Engineer: A phenylalanine juts from a helix of our target, the NIF system FeS cluster assembly NifU N-terminal domain-containing protein from unclassified Desulfobacteraceae. The binder is a nanobody.

The target sequence is: MCLADGYGRVTGSCGDTVEIFLRFEKGKVKQASFQTDGCGSSTVCGSFAAELALGRTPDELTDITGETILEILGGLPEEDRHCAFLAADALQESLHNFMTRGKGKHQNSQL

The starting nanobody is: EVQLVESGGGVVQPGGSLRLSCVASRIDFSRTIMAWYRQTPGNQRDWLATISFSGVTVYADSVKGRFTVSRDNAKNTVYLQMNSLRPEDTALYYCRDVTNLYWGQGTLVTVSS

Structure prediction before any mutation:
Amino acid sequence: MCLADGYGRVTGSCGDTVEIFLRFEKGKVKQASFQTDGCGSSTVCGSFAAELALGRTPDELTDITGETILEILGGLPEEDRHCAFLAADALQESLHNFMTRGKGKHQNSQL
Amino acid sequence: EVQLVESGGGVVQPGGSLRLSCVASRIDFSRTIMAWYRQTPGNQRDWLATISFSGVTVYADSVKGRFTVSRDNAKNTVYLQMNSLRPEDTALYYCRDVTNLYWGQGTLVTVSS
């Protein structure tokens, strides 16, 4: 069995890819990890996105945006600010994946 | 119920050094992102540095190369080593629990010319 409950993978226009892996327990993120093939800024942003996710519910995770990560980091150079949005997007995709996998597929209007 | 207590502030000459400490209680410090801010009278709090619970650090350009943030999870403590201090570094320094959105009460640093 795959150990991740949610998985997100986003590649930005810069070519950097961030992946976020979430495990949930009792409705909260129990474990969060990331991988990236990008530079130091992508590593920093991915690390903080994963750490911000720990202990949060799905509703709380929706509030973690690129702006959230930028605010926490405060000092990213202009050319690297997109890494915060990339990491946040990967986190939101991981959450979306969890919500659709964990609930089973909600069949469209045909049902 | 969460308490963040800064210490180590004081008066120092330009070019001097100080080390600030912030001891956290009633939180799971090992899973907490910590940051340092400072504030001068009449201004907003300025971000200085952030440290993740895994030890990843980021600094504001104004202090990069002069300030170093570190943490000791066994002591529930985050540190700010401040070197090459300047008069414009005079401020009230706060630690912040970024994960749970708490602030300390601050410790005053005065760099007198």

How do they meet?

Analyst: All structures and binding effects here are computed rather than measured, so they may be mistaken. That phenylalanine is F48, numbering sequentially along each chain rather than by an antibody scheme. The binder's I33, T50, S52 and V56 surround it. Binder residues 52 to 54, in CDR2, hydrogen-bond to the target's E51, while W47, V58 and V98 cover the target's I72 and L73.

Engineer: The first step is S54Y. The binder's S54 hydrogen-bonds to target E51 through both backbone and side chain. What does tyrosine do?

Analyst: It is predicted to weaken binding, so the starting design remains the template, the best design so far, on which each substitution is made. The variant cannot be placed reliably on the target. Serine's short reach probably suits the carboxylate, whereas tyrosine carries its hydroxyl much farther out.

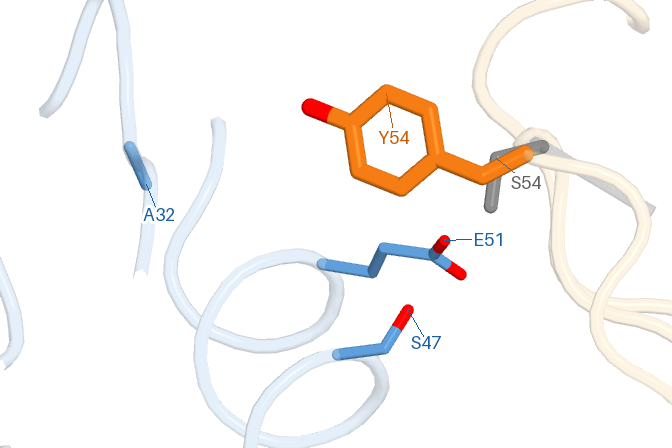
S54Y is shown with the old side chain in gray, the new one in orange, and target residues A32, S47 and E51 in blue. Here and below, any dashes link polar atoms that lie close in one sampled model; the text follows the consensus of the predictions, so the two can differ.

Engineer: What about T57I, at a CDR2 position with no lasting target contact?

Analyst: That substitution is predicted to strengthen binding and joins the template. I57 also stays off the target, though the binder's R31 now rests against target L54. Isoleucine may favor the local strand conformation, but the contacts give no direct explanation.

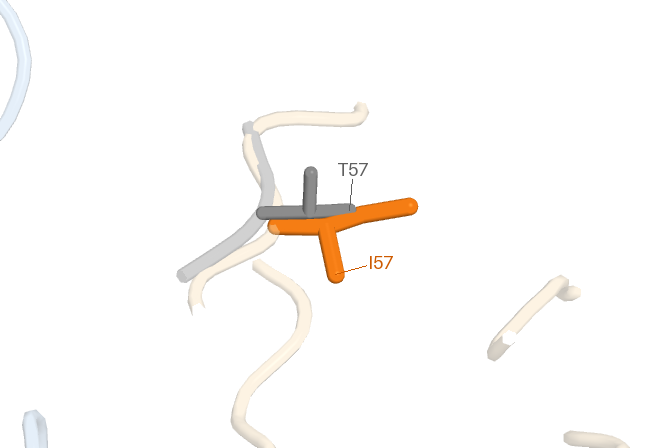
T57I is shown with no target residue near enough to draw.

Engineer: Next come F53I and T99N together. F53 lies against the target's E51 and L54, with its backbone bonded to E51. The backbone of T99 bonds to target R56.

Analyst: The pair is predicted to strengthen binding, and both carry forward. I53 keeps the E51 interactions but leaves L54. N99 trades the R56 bond for one to the E51 backbone, and binder R31 bonds to the backbone of target K30. These polar contacts may help, but neither substitution can be credited alone.

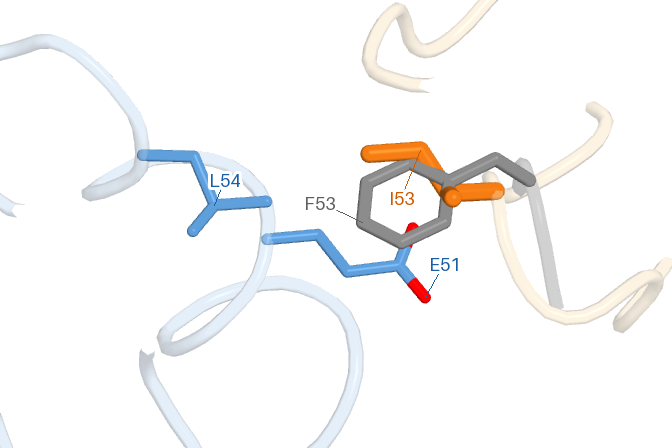
F53I is shown beside target E51 and L54.

Engineer: And V98M with N99Y? In CDR3, V98 touches target I72, and N99 has that bond to the E51 backbone.

Analyst: Together they are predicted to weaken binding, so the template stands. M98 still meets I72, and Y99 lies against target L52 and R56, bonding to R56 and the L54 backbone. Binder R96 also gains a salt bridge to target E71. However, the hydrogen bonds to the target backbone at E51, K30 and I72 disappear, the last from binder W47. The larger side chains may shift the fit at a cost the new contacts cannot repay.

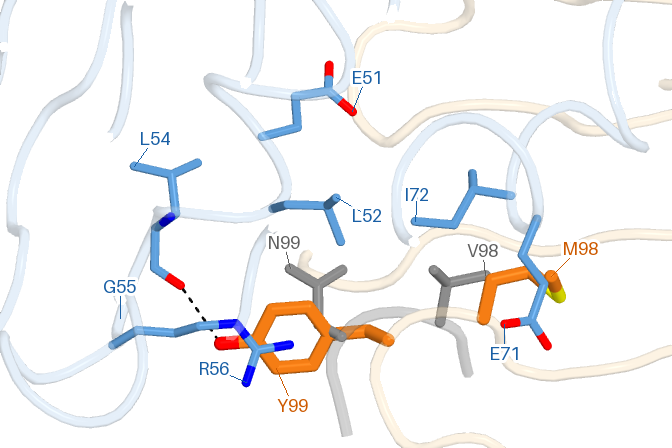
V98M and N99Y are shown among target E51, L52, L54, R56, E71 and I72.

Engineer: L101N changes a CDR3 leucine that has no consistent contact with the target. What happens?

Analyst: It is predicted to strengthen binding greatly, and the template takes it on. N101 does not engage the target either, but the salt bridge from binder R96 to target E71 appears, this time with the other contacts intact. Replacing a greasy side chain with a polar one may let the loop position R96 better.

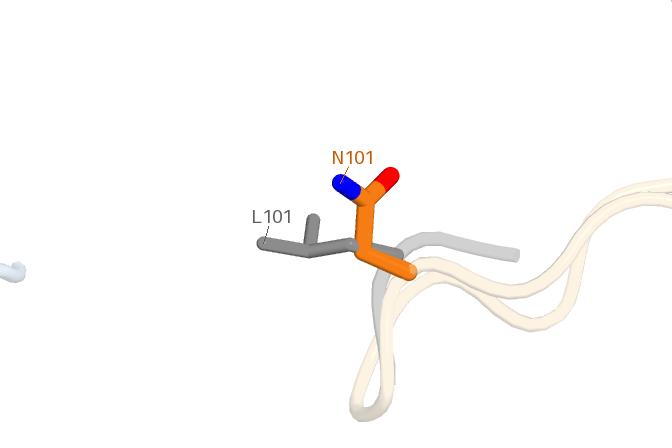
L101N is shown without target residues, as none lies close enough.

Engineer: Now T50W. The binder's T50 sits against target F48 and L73 and hydrogen-bonds to the I72 backbone.

Analyst: Tryptophan here is predicted to weaken binding severely and is dropped. No dependable bound arrangement emerges. Threonine offers a methyl group and a hydroxyl in little space, and an indole probably cannot fit there.

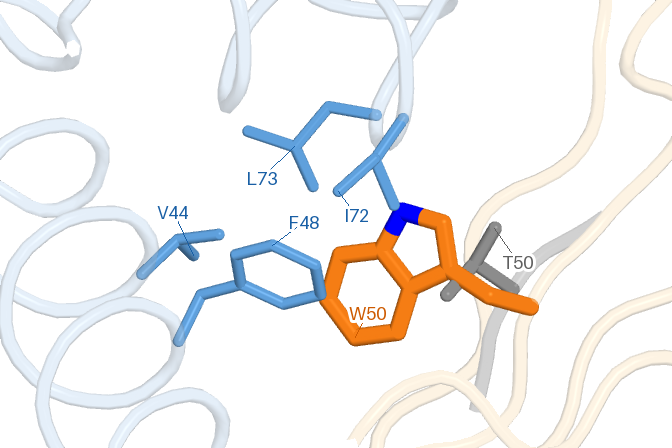
T50W is shown with target V44, F48, I72 and L73.

Engineer: How about R31I with R96F? R31 bonds to the target's K30 backbone, and R96 pairs with its E71.

Analyst: This step is predicted to weaken binding sharply, so both arginines stay. I31 touches target L54, while F96 finds no stable partner. Neither hydrophobic side chain can replace the polar interaction it removes, which likely explains the loss, though their shares are unclear.

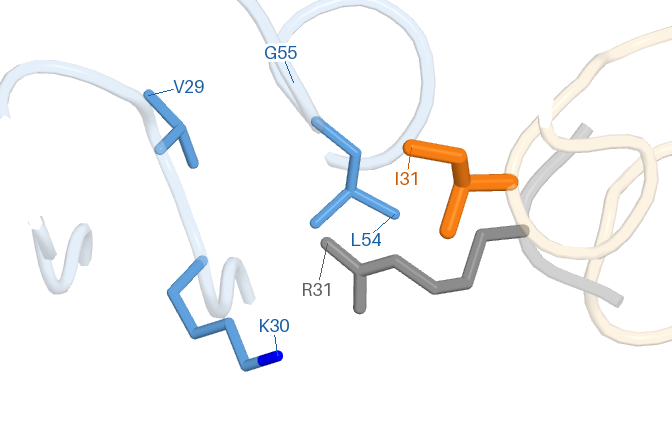
R31I is shown near target V29, K30, L54 and G55.

Engineer: Take S52E with V98I. In the template, S52 touches target F48 and V98 touches target I72.

Analyst: Binding is predicted to weaken greatly, and neither is kept. The modelled complex is too uncertain for reading contacts. A glutamate at 52 could crowd F48 and repel the target's E51, but V98I may contribute too.

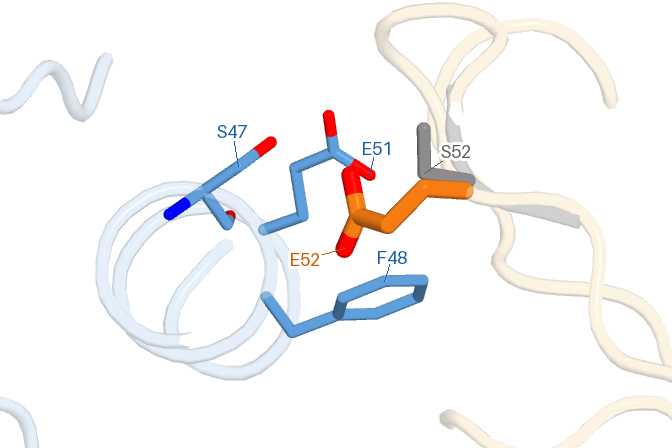
S52E is shown laid onto the earlier design's pose, beside target S47, F48 and E51.

Engineer: The next step combines T32S and I53V. T32 makes no regular target contact, while I53 rests on target E51 and bonds to it through the backbone.

Analyst: These are predicted to weaken binding by a wide margin, leaving the template unchanged. S32 stays off the target and V53 keeps the E51 contacts, but binder R31 loses its bond to target K30. Trimming these side chains may loosen support for CDR1, although the contacts hardly explain so large an effect.

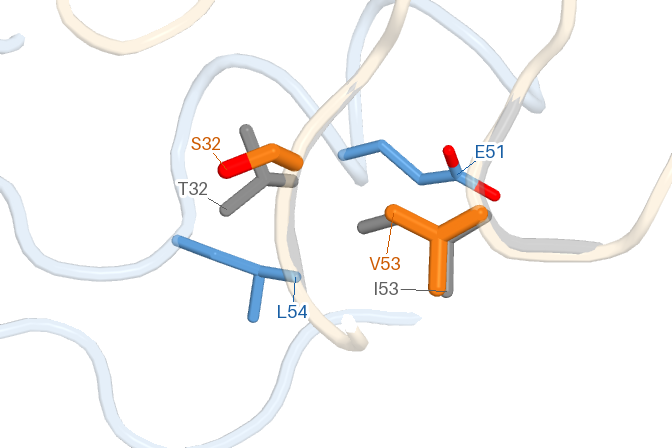
T32S and I53V are shown with target E51 and L54.

Engineer: What does R96H do alone? It replaces the arginine paired with target E71.

Analyst: It is predicted to weaken binding, so R96 remains. H96 has no persistent contact with the target. Histidine is shorter and mostly uncharged, which suggests that this position needs reach and positive charge, consistent with the step containing R96F.

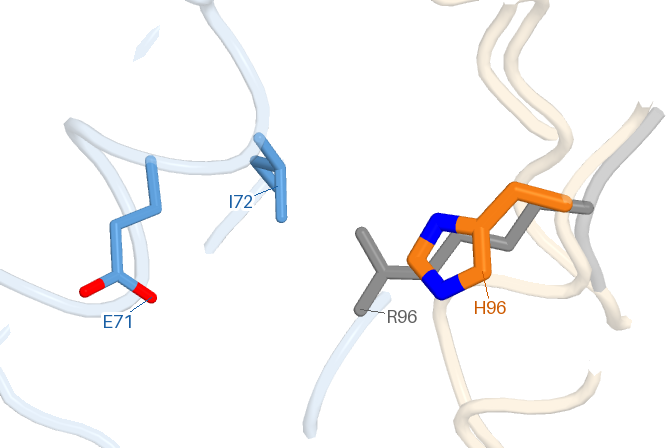
R96H is shown beside target E71 and I72.

Engineer: And S52G with V58F? S52 lies against target F48, and V58 against target L73.

Analyst: The combination is predicted to weaken binding and is set aside. F58 reaches target V44, L73 and L76, but G52 only grazes F48 and E51. Glycine may loosen CDR2, or the new ring may fit awkwardly despite its wider contact. This step cannot separate the two.

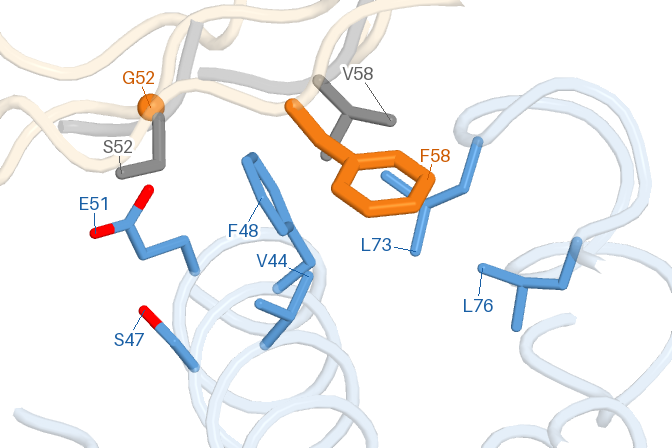
S52G and V58F are shown with target V44, S47, F48, E51, L73 and L76.

Engineer: G55E puts a charge in CDR2, where the glycine has no sustained target contact.

Analyst: Predicted binding is essentially unchanged, and the template keeps G55. E55 does not engage the target either, so it probably points into solvent.

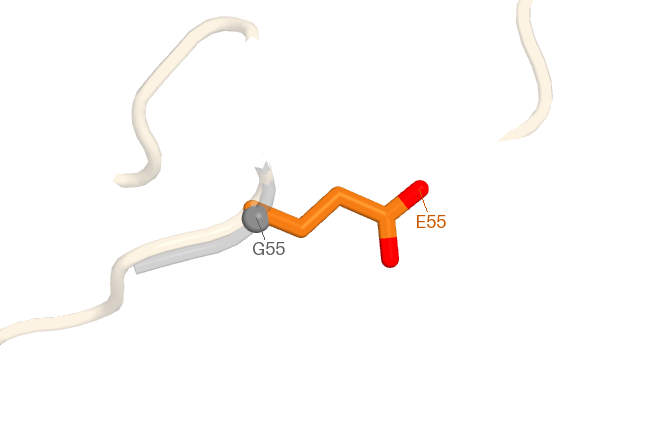
G55E is shown with no target residue within drawing range.

Engineer: Then I33V, in CDR1. The isoleucine touches the target's F48, E51 and L52.

Analyst: Valine is predicted to weaken binding greatly, so I33 stays. V33 meets the same residues, and contacts even appear elsewhere, including binder W47 with target I72 and binder V98 with target L52. The list of partners does not explain the loss. Isoleucine's extra carbon may fill a space that valine leaves open.

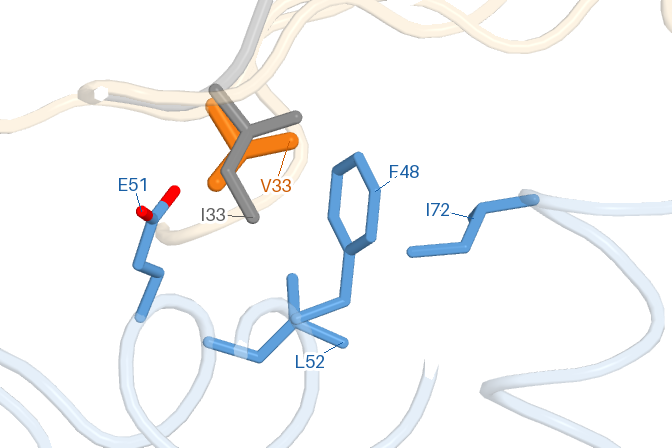
I33V is shown among target F48, E51, L52 and I72.

Engineer: What of V58A with N99T? V58 contacts target L73, and N99 bonds to the target's E51 backbone.

Analyst: They are predicted to weaken binding heavily and are not retained. A58 only brushes target V44 and L73, and T99 scarcely reaches R56. Binder S52 gains a bond to E51, but R31 loses its bond to K30. Thinner hydrophobic cover and lost bonds to the target backbone could both matter.

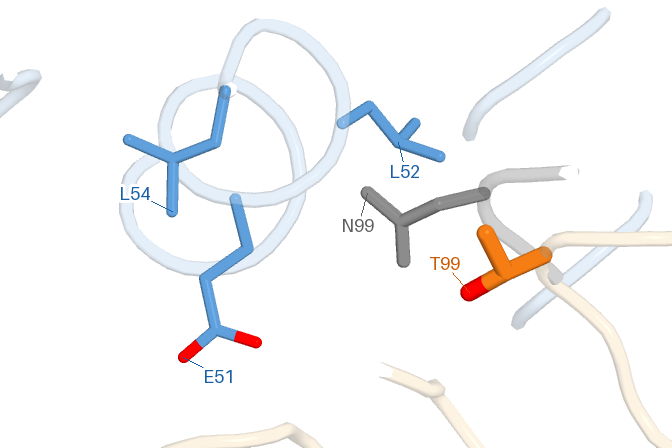
N99T is shown near target E51, L52 and L54.

Engineer: I51F changes the binder's I51, which makes only glancing contact with target F48.

Analyst: That substitution is predicted to weaken binding, and the template holds. F51 has no lasting target contact, although binder W47 gains contact with target I72. The ring may disturb the nanobody's own packing beneath CDR2, but the interface offers no clear reason.

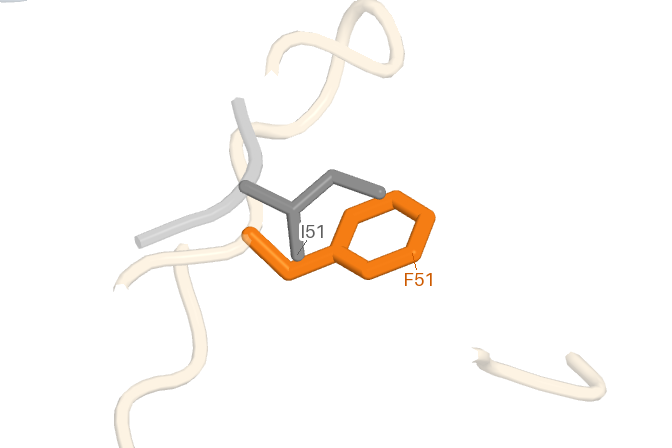
I51F is shown with no target residue close enough to include.

Engineer: Consider I33F with I53V. I33 meets target F48, E51 and L52, while I53 leans on E51 and bonds to it through the backbone.

Analyst: This pair is predicted to weaken binding greatly and is discarded. F33 keeps F48 and E51 but exchanges L52 for I72, and V53 retains only its backbone bond. Some contacts form elsewhere, yet binder R31, W47 and N99 lose their bonds to the target backbone at K30, I72 and E51. The ring may displace the binder, though I53V also featured in an earlier large loss.

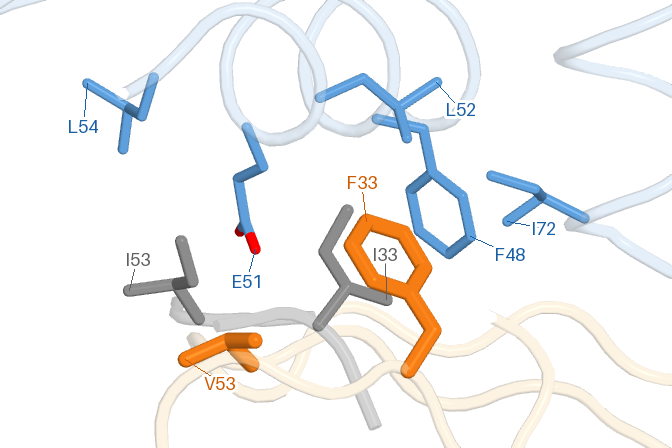
I33F and I53V are shown with target F48, E51, L52, L54 and I72.

Engineer: Which design comes out best overall?

Analyst: The template carrying F53I, T57I, T99N and L101N, which together are predicted to strengthen binding greatly over the start, with a confidently modelled interface.

Its sequence is: EVQLVESGGGVVQPGGSLRLSCVASRIDFSRTIMAWYRQTPGNQRDWLATISISGVIVYADSVKGRFTVSRDNAKNTVYLQMNSLRPEDTALYYCRDVNNNYWGQGTLVTVSS

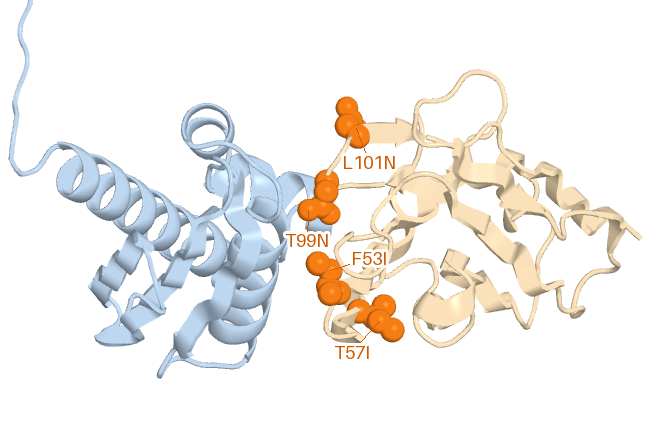
The final complex is shown with the target in pale blue, the binder in pale orange, and side chains that differ from the start as orange spheres.

Engineer: So what does this target want from a binder?

Analyst: The predictions favor closely fitted side chains around the target's F48: isoleucine at binder position 33, small polar T50 and S52, and V56. The binder's W47, V58 and V98 supply hydrophobic cover for target I72 and L73. Around that core, they favor S54 and the CDR2 backbone bonding to target E51, R31 and N99 bonding to the target backbone, and a long, positive R96 facing E71. Away from direct contact, they prefer I57 and N101.

They disfavor aromatic bulk at binder positions 50, 51 and 54, shortening I33, and losing the charge at 96. Paired substitutions also caution, less directly, against glutamate or glycine at 52, valine at 53, and resizing V58 or V98. Extra contacts are not favored when they come at the cost of hydrogen bonds to the target's backbone.